User: The target is an Apicomplexan-conserved protein from Cryptosporidium.

Target sequence: MFRSHKLLNAPNKKKRIEGLLGGEKTLIIVDWDDTLLPTTCLSWNKQLDLKNTNFGRIVADFLKKATELGQVVIITNAEPRWVYETSELYLPEILCFLRVIPICSARQFARTGPNDLKYWKYRAFNCVIQQFSNSFQGAANIISIGDSQWDRDAVFNVFENNKNIKITPKAVKFLGSPSFEALGEEILILTSKLEEIVMIDGANIYEMEKW

Starting minibinder: SLRDMSDDDLAEFAREFKDAAAELGISLDEQQARTAAEVGVSLEEAREIFREANERDSPDVRLRPV

Computed backbone of the complex, before any changes:
Amino acid sequence: MFRSHKLLNAPNKKKRIEGLLGGEKTLIIVDWDDTLLPTTCLSWNKQLDLKNTNFGRIVADFLKKATELGQVVIITNAEPRWVYETSELYLPEILCFLRVIPICSARQFARTGPNDLKYWKYRAFNCVIQQFSNSFQGAANIISIGDSQWDRDAVFNVFENNKNIKITPKAVKFLGSPSFEALGEEILILTSKLEEIVMIDGANIYEMEKW
Amino acid sequence: SLRDMSDDDLAEFAREFKDAAAELGISLDEQQARTAAEVGVSLEEAREIFREANERDSPDVRLRPV
């Protein structure tokens, strides 16, 4: 059982900043489809004009907050072209972020065989997290954000299989196939809580749920 | 039939479309058309069913620690 606790009520800012700079670095891994883009909603409703809503600003505000807290990377089962094309089409507000946020297609780790899809994320996470951890000395604070169990499970899989690196695995599980309104609310809520989650000392899991 | 499925079952079915399309390297439109044909409905009918389910999807969500 993972423990969550509240970290941010009136803390000493200098000590918190020094903790983040003093050897611990944060990596925020974000999925694309049904995490930042309401892909299911868009695929079934071709007339939805997402640009004529505030959704793009909601995503941009999230990415701004995430990049202030750590290094951001997108890991997706889609091709990188899909991310750029759908951002140009539906989320032009975030194009500036995509110029500096790396996009890793987990498809490049696909192997032949039945039921391989779930391992695409495991292999991609392992590669990305090891590169991140090897780029500095100290503990790696890894937050995985996505709508599928594979996004959640992947960060813990890397932790369990790489005891030689100091990883604190964290996950935020989004709903699987939300409407764009529900996804916008998920992103707003996460934006408001992201700093608290980054600051939690220890592994944790948060999950979105209907209420 | 698709029209008899609960909203939770429709969401899982829609996720299966995404997973299948990813494995095959094809567009979601292509996968949706293939699956609609396989279950004996037009693509237009399938889109109507899922659009209506999506319109019923409440934005009331909360974030819970596990």

Advisor: The structures and binding outcomes that follow are all predicted by computer, not measured.

User: The first step is p.Val61Phe/p.Arg64His, in the binder's strand. Val61 rests against target Leu175, Glu185 and Glu186, while Arg64 pairs its backbone with target Glu207 and forms a salt bridge with Glu209. What happens?

Advisor: Predicted affinity decreases sharply, and the binder cannot be placed reliably. The ring may be too bulky, or the salt bridge may be missed, but the two effects cannot be separated. The starting design remains the running best.

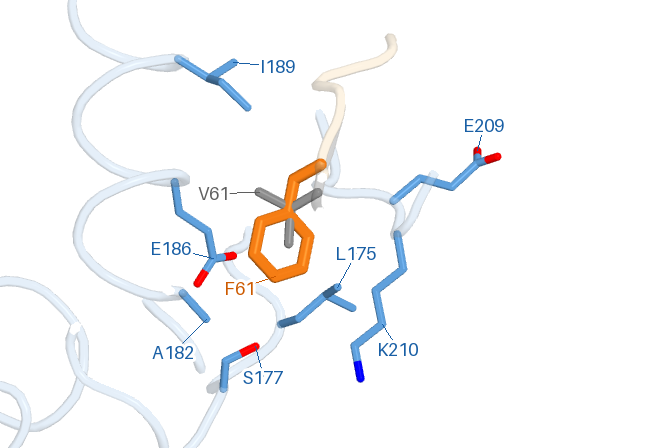
The p.Val61Phe site near target Leu175, Glu186 and Ile189, with the old side chain gray, the new one orange and target residues blue. Only one of the repeated predictions is pictured each time, with dashes for its possible hydrogen bonds; some don't hold up in repeat predictions, and the text doesn't count them.

User: What about p.Ala21Met/p.Ala22Ile/p.Leu28Tyr? In the binder's first helix, Ala21 has no lasting contact and the Ala22 backbone hydrogen-bonds to target Arg107. Leu28, in its second helix, grazes target Thr39 and Ser43.

Advisor: Predicted affinity decreases, so these are dropped. Ile22 keeps the bond and reaches target Asn77, but neither Met21 nor Tyr28 settles against the target. Binder Ala11 and Asp19 lose their contacts with target Ser177 and Leu117, respectively, suggesting that the first helix sits less well.

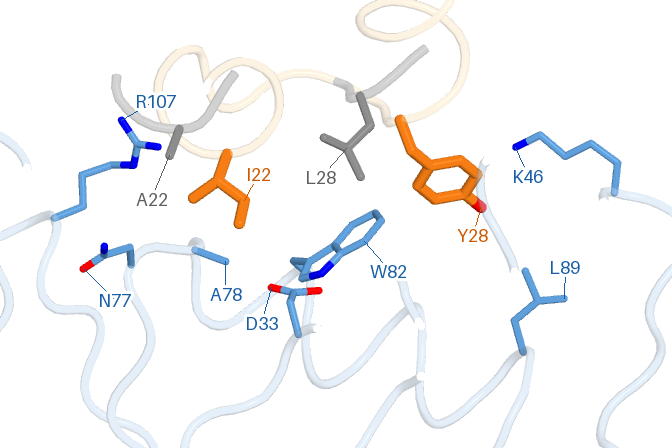
The p.Ala22Ile/p.Leu28Tyr sites, with target Asn77, Trp82 and Arg107.

User: Next is p.Asn54Phe/p.Pro59Arg. Asn54, in the binder's third helix, touches target Cys41 and Ser179, and Pro59, in the following loop, touches target Glu181.

Advisor: Predicted affinity is about unchanged, and the running best stays. Phe54 adds target Thr40, Trp44 and Pro178 to its neighbors, while Arg59 adds target Glu185. The contacts alone do not explain why the wider footprint brings no gain.

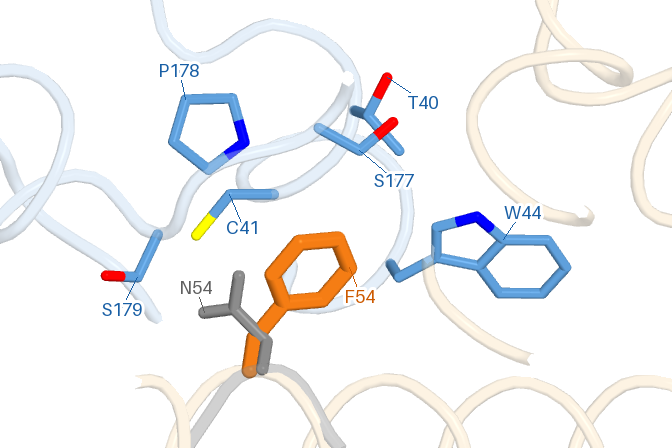
The p.Asn54Phe site among target Thr40, Cys41, Trp44 and Pro178.

User: And p.Arg15Ser/p.Lys18Ser/p.Asp57Gln? In the binder's first helix, Arg15 brushes target Gly176 and Ser177, and Lys18 forms salt bridges with target Asp34 and Asp147. Loop residue Asp57 hydrogen-bonds to target Ser179 and pairs with Lys210.

Advisor: There is little change in predicted affinity, and nothing is carried forward. Those salt bridges disappear, but Ser15 meets target Gly176, and Gln57 touches target Pro178 while still bonding to the Ser179 backbone. A new salt bridge from binder Asp8 to target Lys210 may partly compensate.

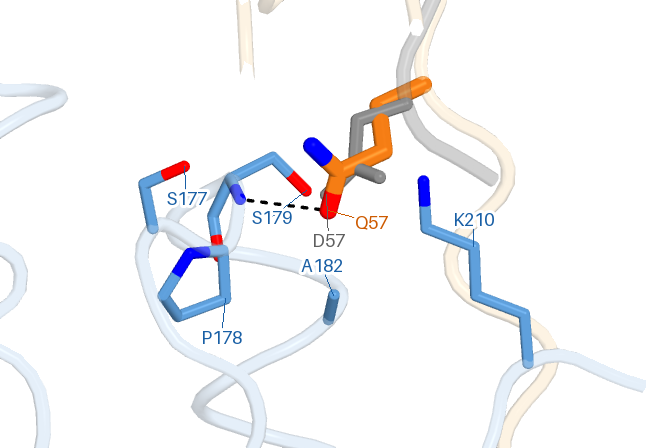
The p.Asp57Gln site beside target Pro178, Ser179 and Lys210.

User: How does p.Asp19Leu/p.Gln32Val fare? Binder Asp19 lies against target Leu117. Gln32, in the second helix, hydrogen-bonds to target Ser43 and leans on Trp44.

Advisor: It brings a large decrease in predicted affinity, and the binder shifts position. Leu19 finds no stable partner, and Val32 touches target Trp44 but has no polar group for Ser43. Binder Phe17 also leaves target Trp44, and binder Lys18 leaves target Asp34. Either substitution could be responsible, and neither is kept.

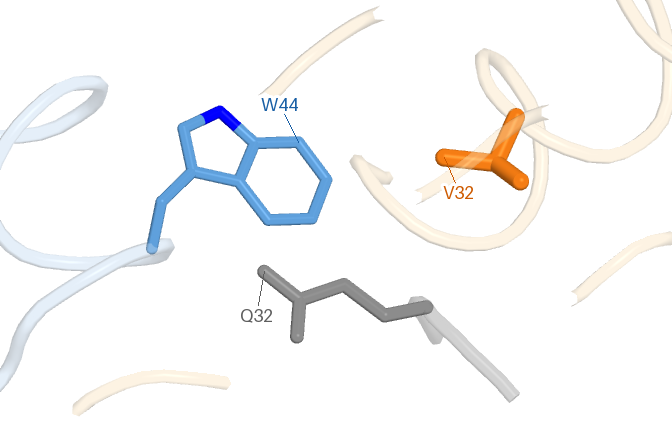
The p.Gln32Val site by target Trp44, with the old binder laid onto the new pose.

User: What does p.Val61Tyr do alone, where valine meets target Leu175, Glu185 and Glu186?

Advisor: Predicted affinity decreases steeply, so valine stays. Tyr61 reaches target Ala182, Met208 and Lys210, but binder Asn54, Pro59 and Leu63 lose target Cys41, Glu181 and Ile189, respectively. The ring probably needs more room than this site offers and displaces its neighbors.

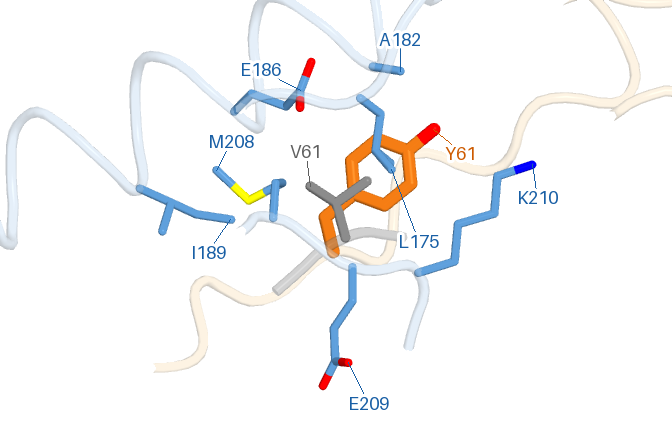
The p.Val61Tyr site, with target Leu175, Ala182, Met208 and Lys210.

User: Consider p.Ala46Asp/p.Arg62Ala/p.Arg64Leu. Ala46, in the binder's third helix, touches target Trp44. Both arginines pair their backbones with the target's strand and form salt bridges with its Glu209.

Advisor: Predicted affinity decreases greatly, with no dependable bound arrangement, and the set is discarded. Removing both positive partners of target Glu209 could be costly, as could pressing a carboxylate against target Trp44.

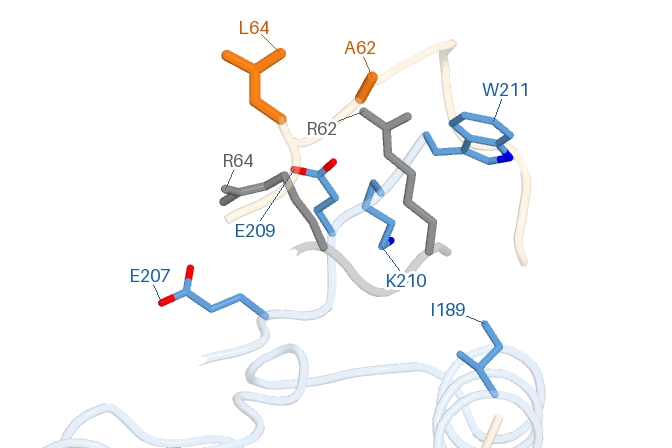
The p.Arg62Ala/p.Arg64Leu sites near target Glu207, Glu209 and Trp211, with the variant laid onto the earlier design's pose.

User: What about p.Asn54Phe by itself, replacing the asparagine next to target Cys41 and Ser179?

Advisor: Predicted affinity increases, making this the running best. Phe54 keeps both neighbors and adds target Thr40, Trp44 and Pro178. An aromatic ring likely covers this largely nonpolar patch better than a small amide does. By inference, p.Pro59Arg cancels the benefit in the earlier pairing.

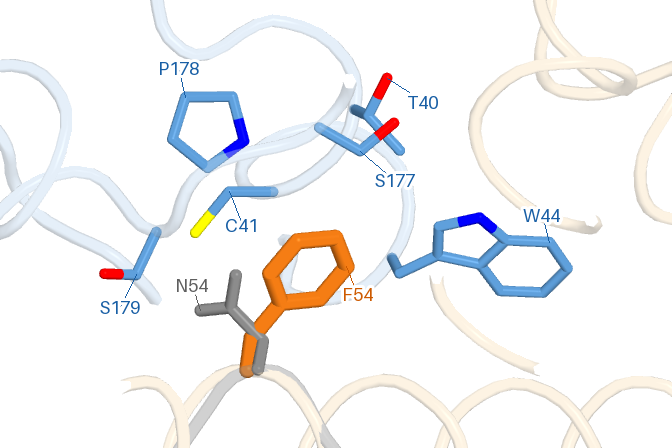
The p.Asn54Phe site, with target Cys41, Trp44, Pro178 and Ser179.

User: On that design, the next step is p.Glu23Val/p.Leu63Tyr/p.Pro65Trp. Binder Glu23 skims the target around Leu117. In the strand, Leu63 nestles among target Ile189, Lys193, Tyr206, Glu207 and Met208, and Pro65 lies on target Tyr206.

Advisor: A large decrease in predicted affinity rules these out. Val23 touches target Leu117 and Trp65 hydrogen-bonds to target Asn204, but Tyr63 loses target Glu207 and Met208. Leucine may fit between the target's helix and strand better, though this step does not isolate it.

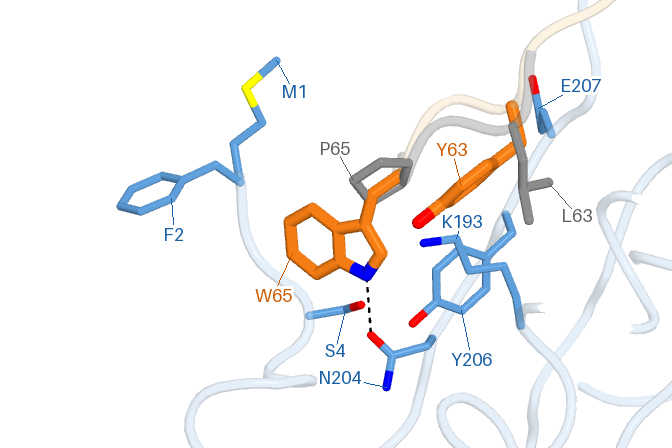
The p.Leu63Tyr/p.Pro65Trp sites along target Lys193, Asn204 and Tyr206.

User: And p.Gln32Val/p.Phe54Met? Binder Gln32 hydrogen-bonds to target Ser43 and touches Trp44, while Phe54 spans the patch around target Cys41 and Pro178.

Advisor: Here predicted affinity decreases sharply, and both are rejected. Val32 retains only target Trp44, and Met54 only target Cys41. Lost hydrogen bonding and lost ring coverage probably both matter. Both steps containing p.Gln32Val fare poorly, although each includes another substitution.

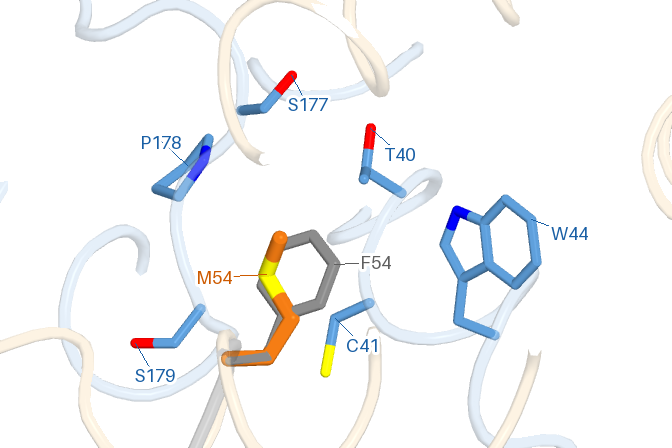
The p.Phe54Met site amid target Thr40, Cys41, Trp44 and Pro178.

User: What follows from p.Phe50Trp/p.Val61Ile? Phe50, in the binder's third helix, sits against target Trp44, and Val61 against target Leu175 and Glu186.

Advisor: Predicted affinity decreases, leaving the running best in place. Trp50 still meets target Trp44, and Ile61 reaches further, to target residues including Ala182, Ile189 and Met208. Binder Pro59 loses target Glu181, as it does with Tyr61, so crowding is plausible, but the larger ring at position 50 may contribute.

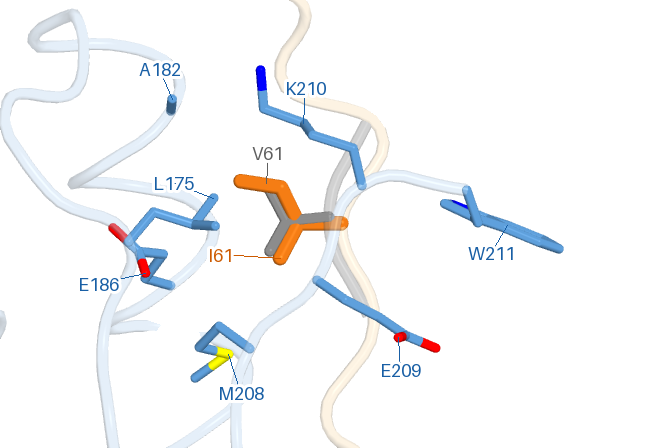
The p.Val61Ile site near target Leu175, Ala182, Glu186 and Met208.

User: Next comes p.Asp60Gly/p.Val61Met. Binder Asp60, just before the strand, rests on target Trp211 and bonds to it backbone to backbone. Val61 again touches target Leu175 and Glu186.

Advisor: The decrease in predicted affinity is large, so neither stays. Gly60 preserves the bond and adds one to target Glu185, while Met61 spreads to target Ala182, Glu185, Glu209 and Lys210. These gains do not explain the result. Glycine may loosen the loop, or methionine may be too long.

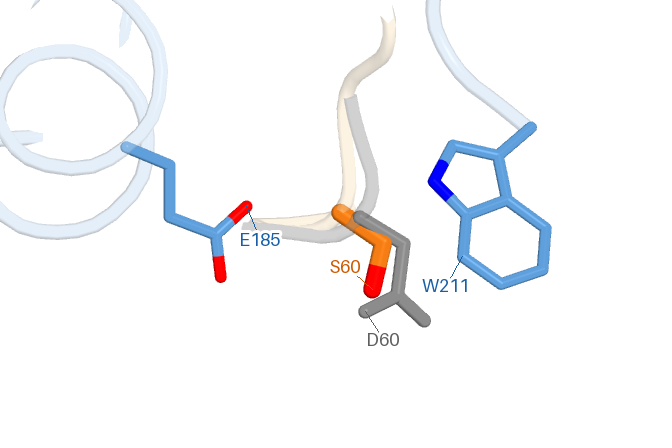
The p.Asp60Ser site beside target Glu185 and Trp211.

User: That concerns glycine at position 60. What about the separate step just before it, p.Asp29Gly/p.Phe50Gln/p.Asp60Ser, on the same running best? Binder Asp29 forms a salt bridge with target Lys46, Phe50 touches target Trp44, and Asp60 holds target Trp211.

Advisor: Predicted affinity decreases greatly, no trustworthy placement emerges, and the set is dropped. Glycine removes a charge pair and may destabilize the second helix, while glutamine takes an aromatic partner from target Trp44. Both this step and p.Asp60Gly/p.Val61Met replace Asp60, but neither isolates its role.

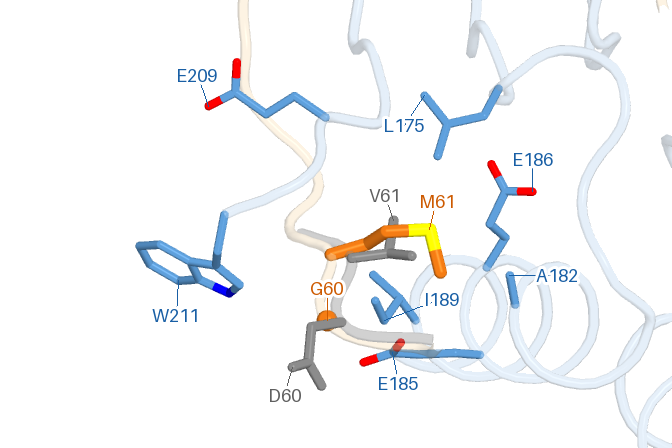
The p.Asp60Gly/p.Val61Met sites, with target Leu175, Glu185, Glu186 and Trp211.

User: How about p.Arg47Trp? Arg47, in the binder's third helix, lies on target Trp44, close to the like charge of target Lys46.

Advisor: Predicted affinity decreases steeply, and the binder's position becomes uncertain, so arginine stays. Tryptophan would remove the repulsion, but its rigid double ring may not fit beside target Trp44.

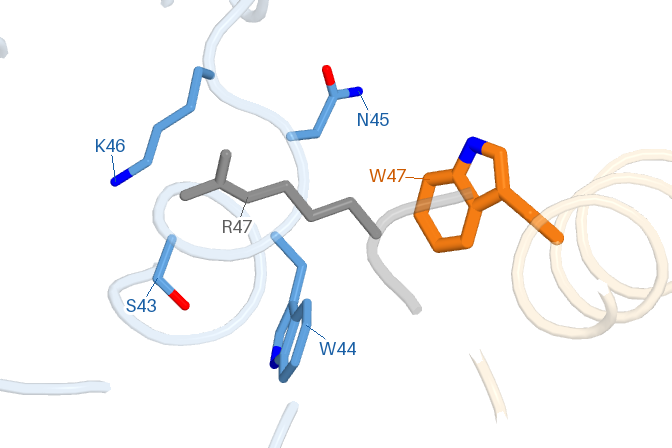
The p.Arg47Trp site near target Trp44 and Lys46, with the variant laid onto the earlier design's pose.

User: What of p.Ala11Leu/p.Ala22Phe, in the binder's first helix? Ala11 only brushes target Ser177 in the running best, and the Ala22 backbone bonds to target Arg107.

Advisor: This pair increases predicted affinity and joins Phe54 in the running best. Leu11 makes a backbone hydrogen bond to target Ser177, and Phe22 keeps its bond while reaching target Asp33. Binder Asp19 and Val61 lose target Leu117 and Leu175, respectively. The larger side chains may seat the helix more firmly, but neither can be credited alone.

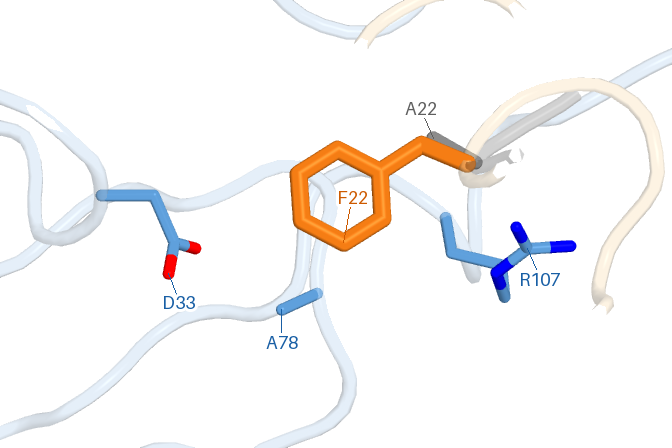
The p.Ala22Phe site, with target Asp33, Ala78 and Arg107.

User: And p.Arg15Gly/p.Lys18Gln/p.Arg47His? Binder Arg15 now rests on target Gly176 and Ser177, Lys18 pairs with target Asp34 and Asp147, and Arg47 still lies on target Trp44 near Lys46.

Advisor: Predicted affinity increases, and all three are kept. Gln18 trades the salt bridges for hydrogen bonds to target Asp34 and Thr40 and contact with Thr39, while Gly15 hardly reaches the target. His47 bonds to the backbone of target Trp44 and touches both that residue and Lys46. Binder Ala14 gains a backbone bond to target Trp44, although binder Gln32 loses its bond to the side chain of target Ser43.

Histidine, mostly neutral and smaller than tryptophan, may ease repulsion without crowding, and the shorter residues at 15 and 18 may let the first helix approach more closely. Their separate shares are unknown.

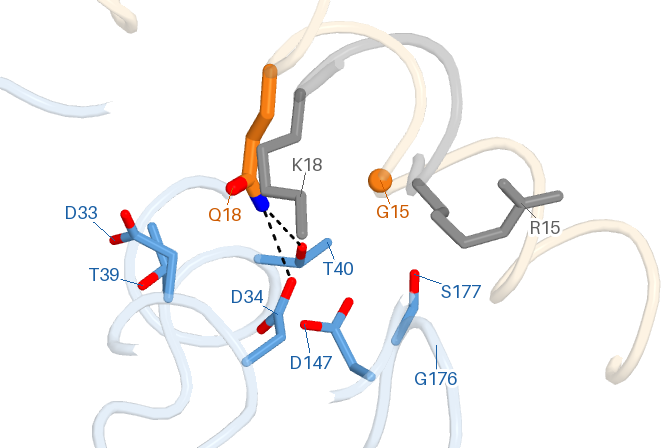
The p.Arg15Gly/p.Lys18Gln sites near target Asp34, Thr39, Thr40 and Ser177.

User: Which design is best overall, and what does this target want?

Advisor: The best carries p.Ala11Leu/p.Arg15Gly/p.Lys18Gln/p.Ala22Phe/p.Arg47His/p.Asn54Phe, with a large increase in predicted affinity over the start.

Its sequence is: SLRDMSDDDLLEFAGEFQDAAFELGISLDEQQARTAAEVGVSLEEAHEIFREAFERDSPDVRLRPV

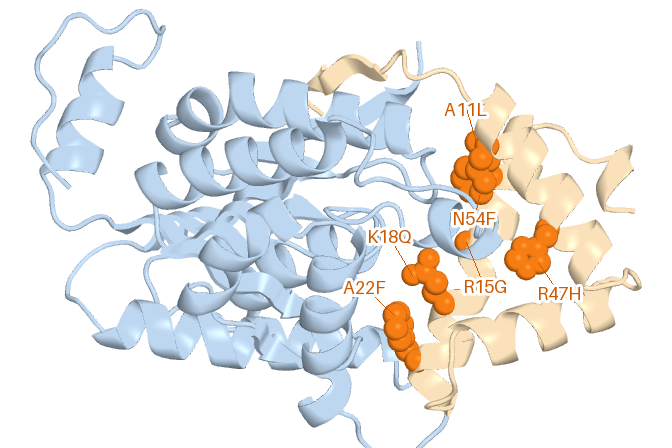
The whole final complex, with the target pale blue, the binder pale orange and side chains that differ from the start as orange spheres.

The predictions favor a binder that surrounds target Trp44 with Phe17, Gln32, Ala46, Phe50 and a modestly sized, mostly neutral residue such as His47, with Gln32 also bonding to target Ser43. They favor an aromatic ring at binder position 54, against target Cys41 and Pro178, the only gain traced to a single substitution. In the first helix, they favor nonpolar Leu11 and Phe22, tiny Gly15 and hydrogen-bonding Gln18, each supported only in combination.

They also favor a binder strand paired with the target's, carrying compact Val61, aliphatic Leu63, and positive Arg62 and Arg64 facing target Glu209. The clearest things to avoid are tyrosine at 61 and tryptophan at 47. Combined steps also argue against other larger residues at 61, valine at 32 and removing the strand's arginines. Extra contacts alone are no guarantee of higher predicted affinity.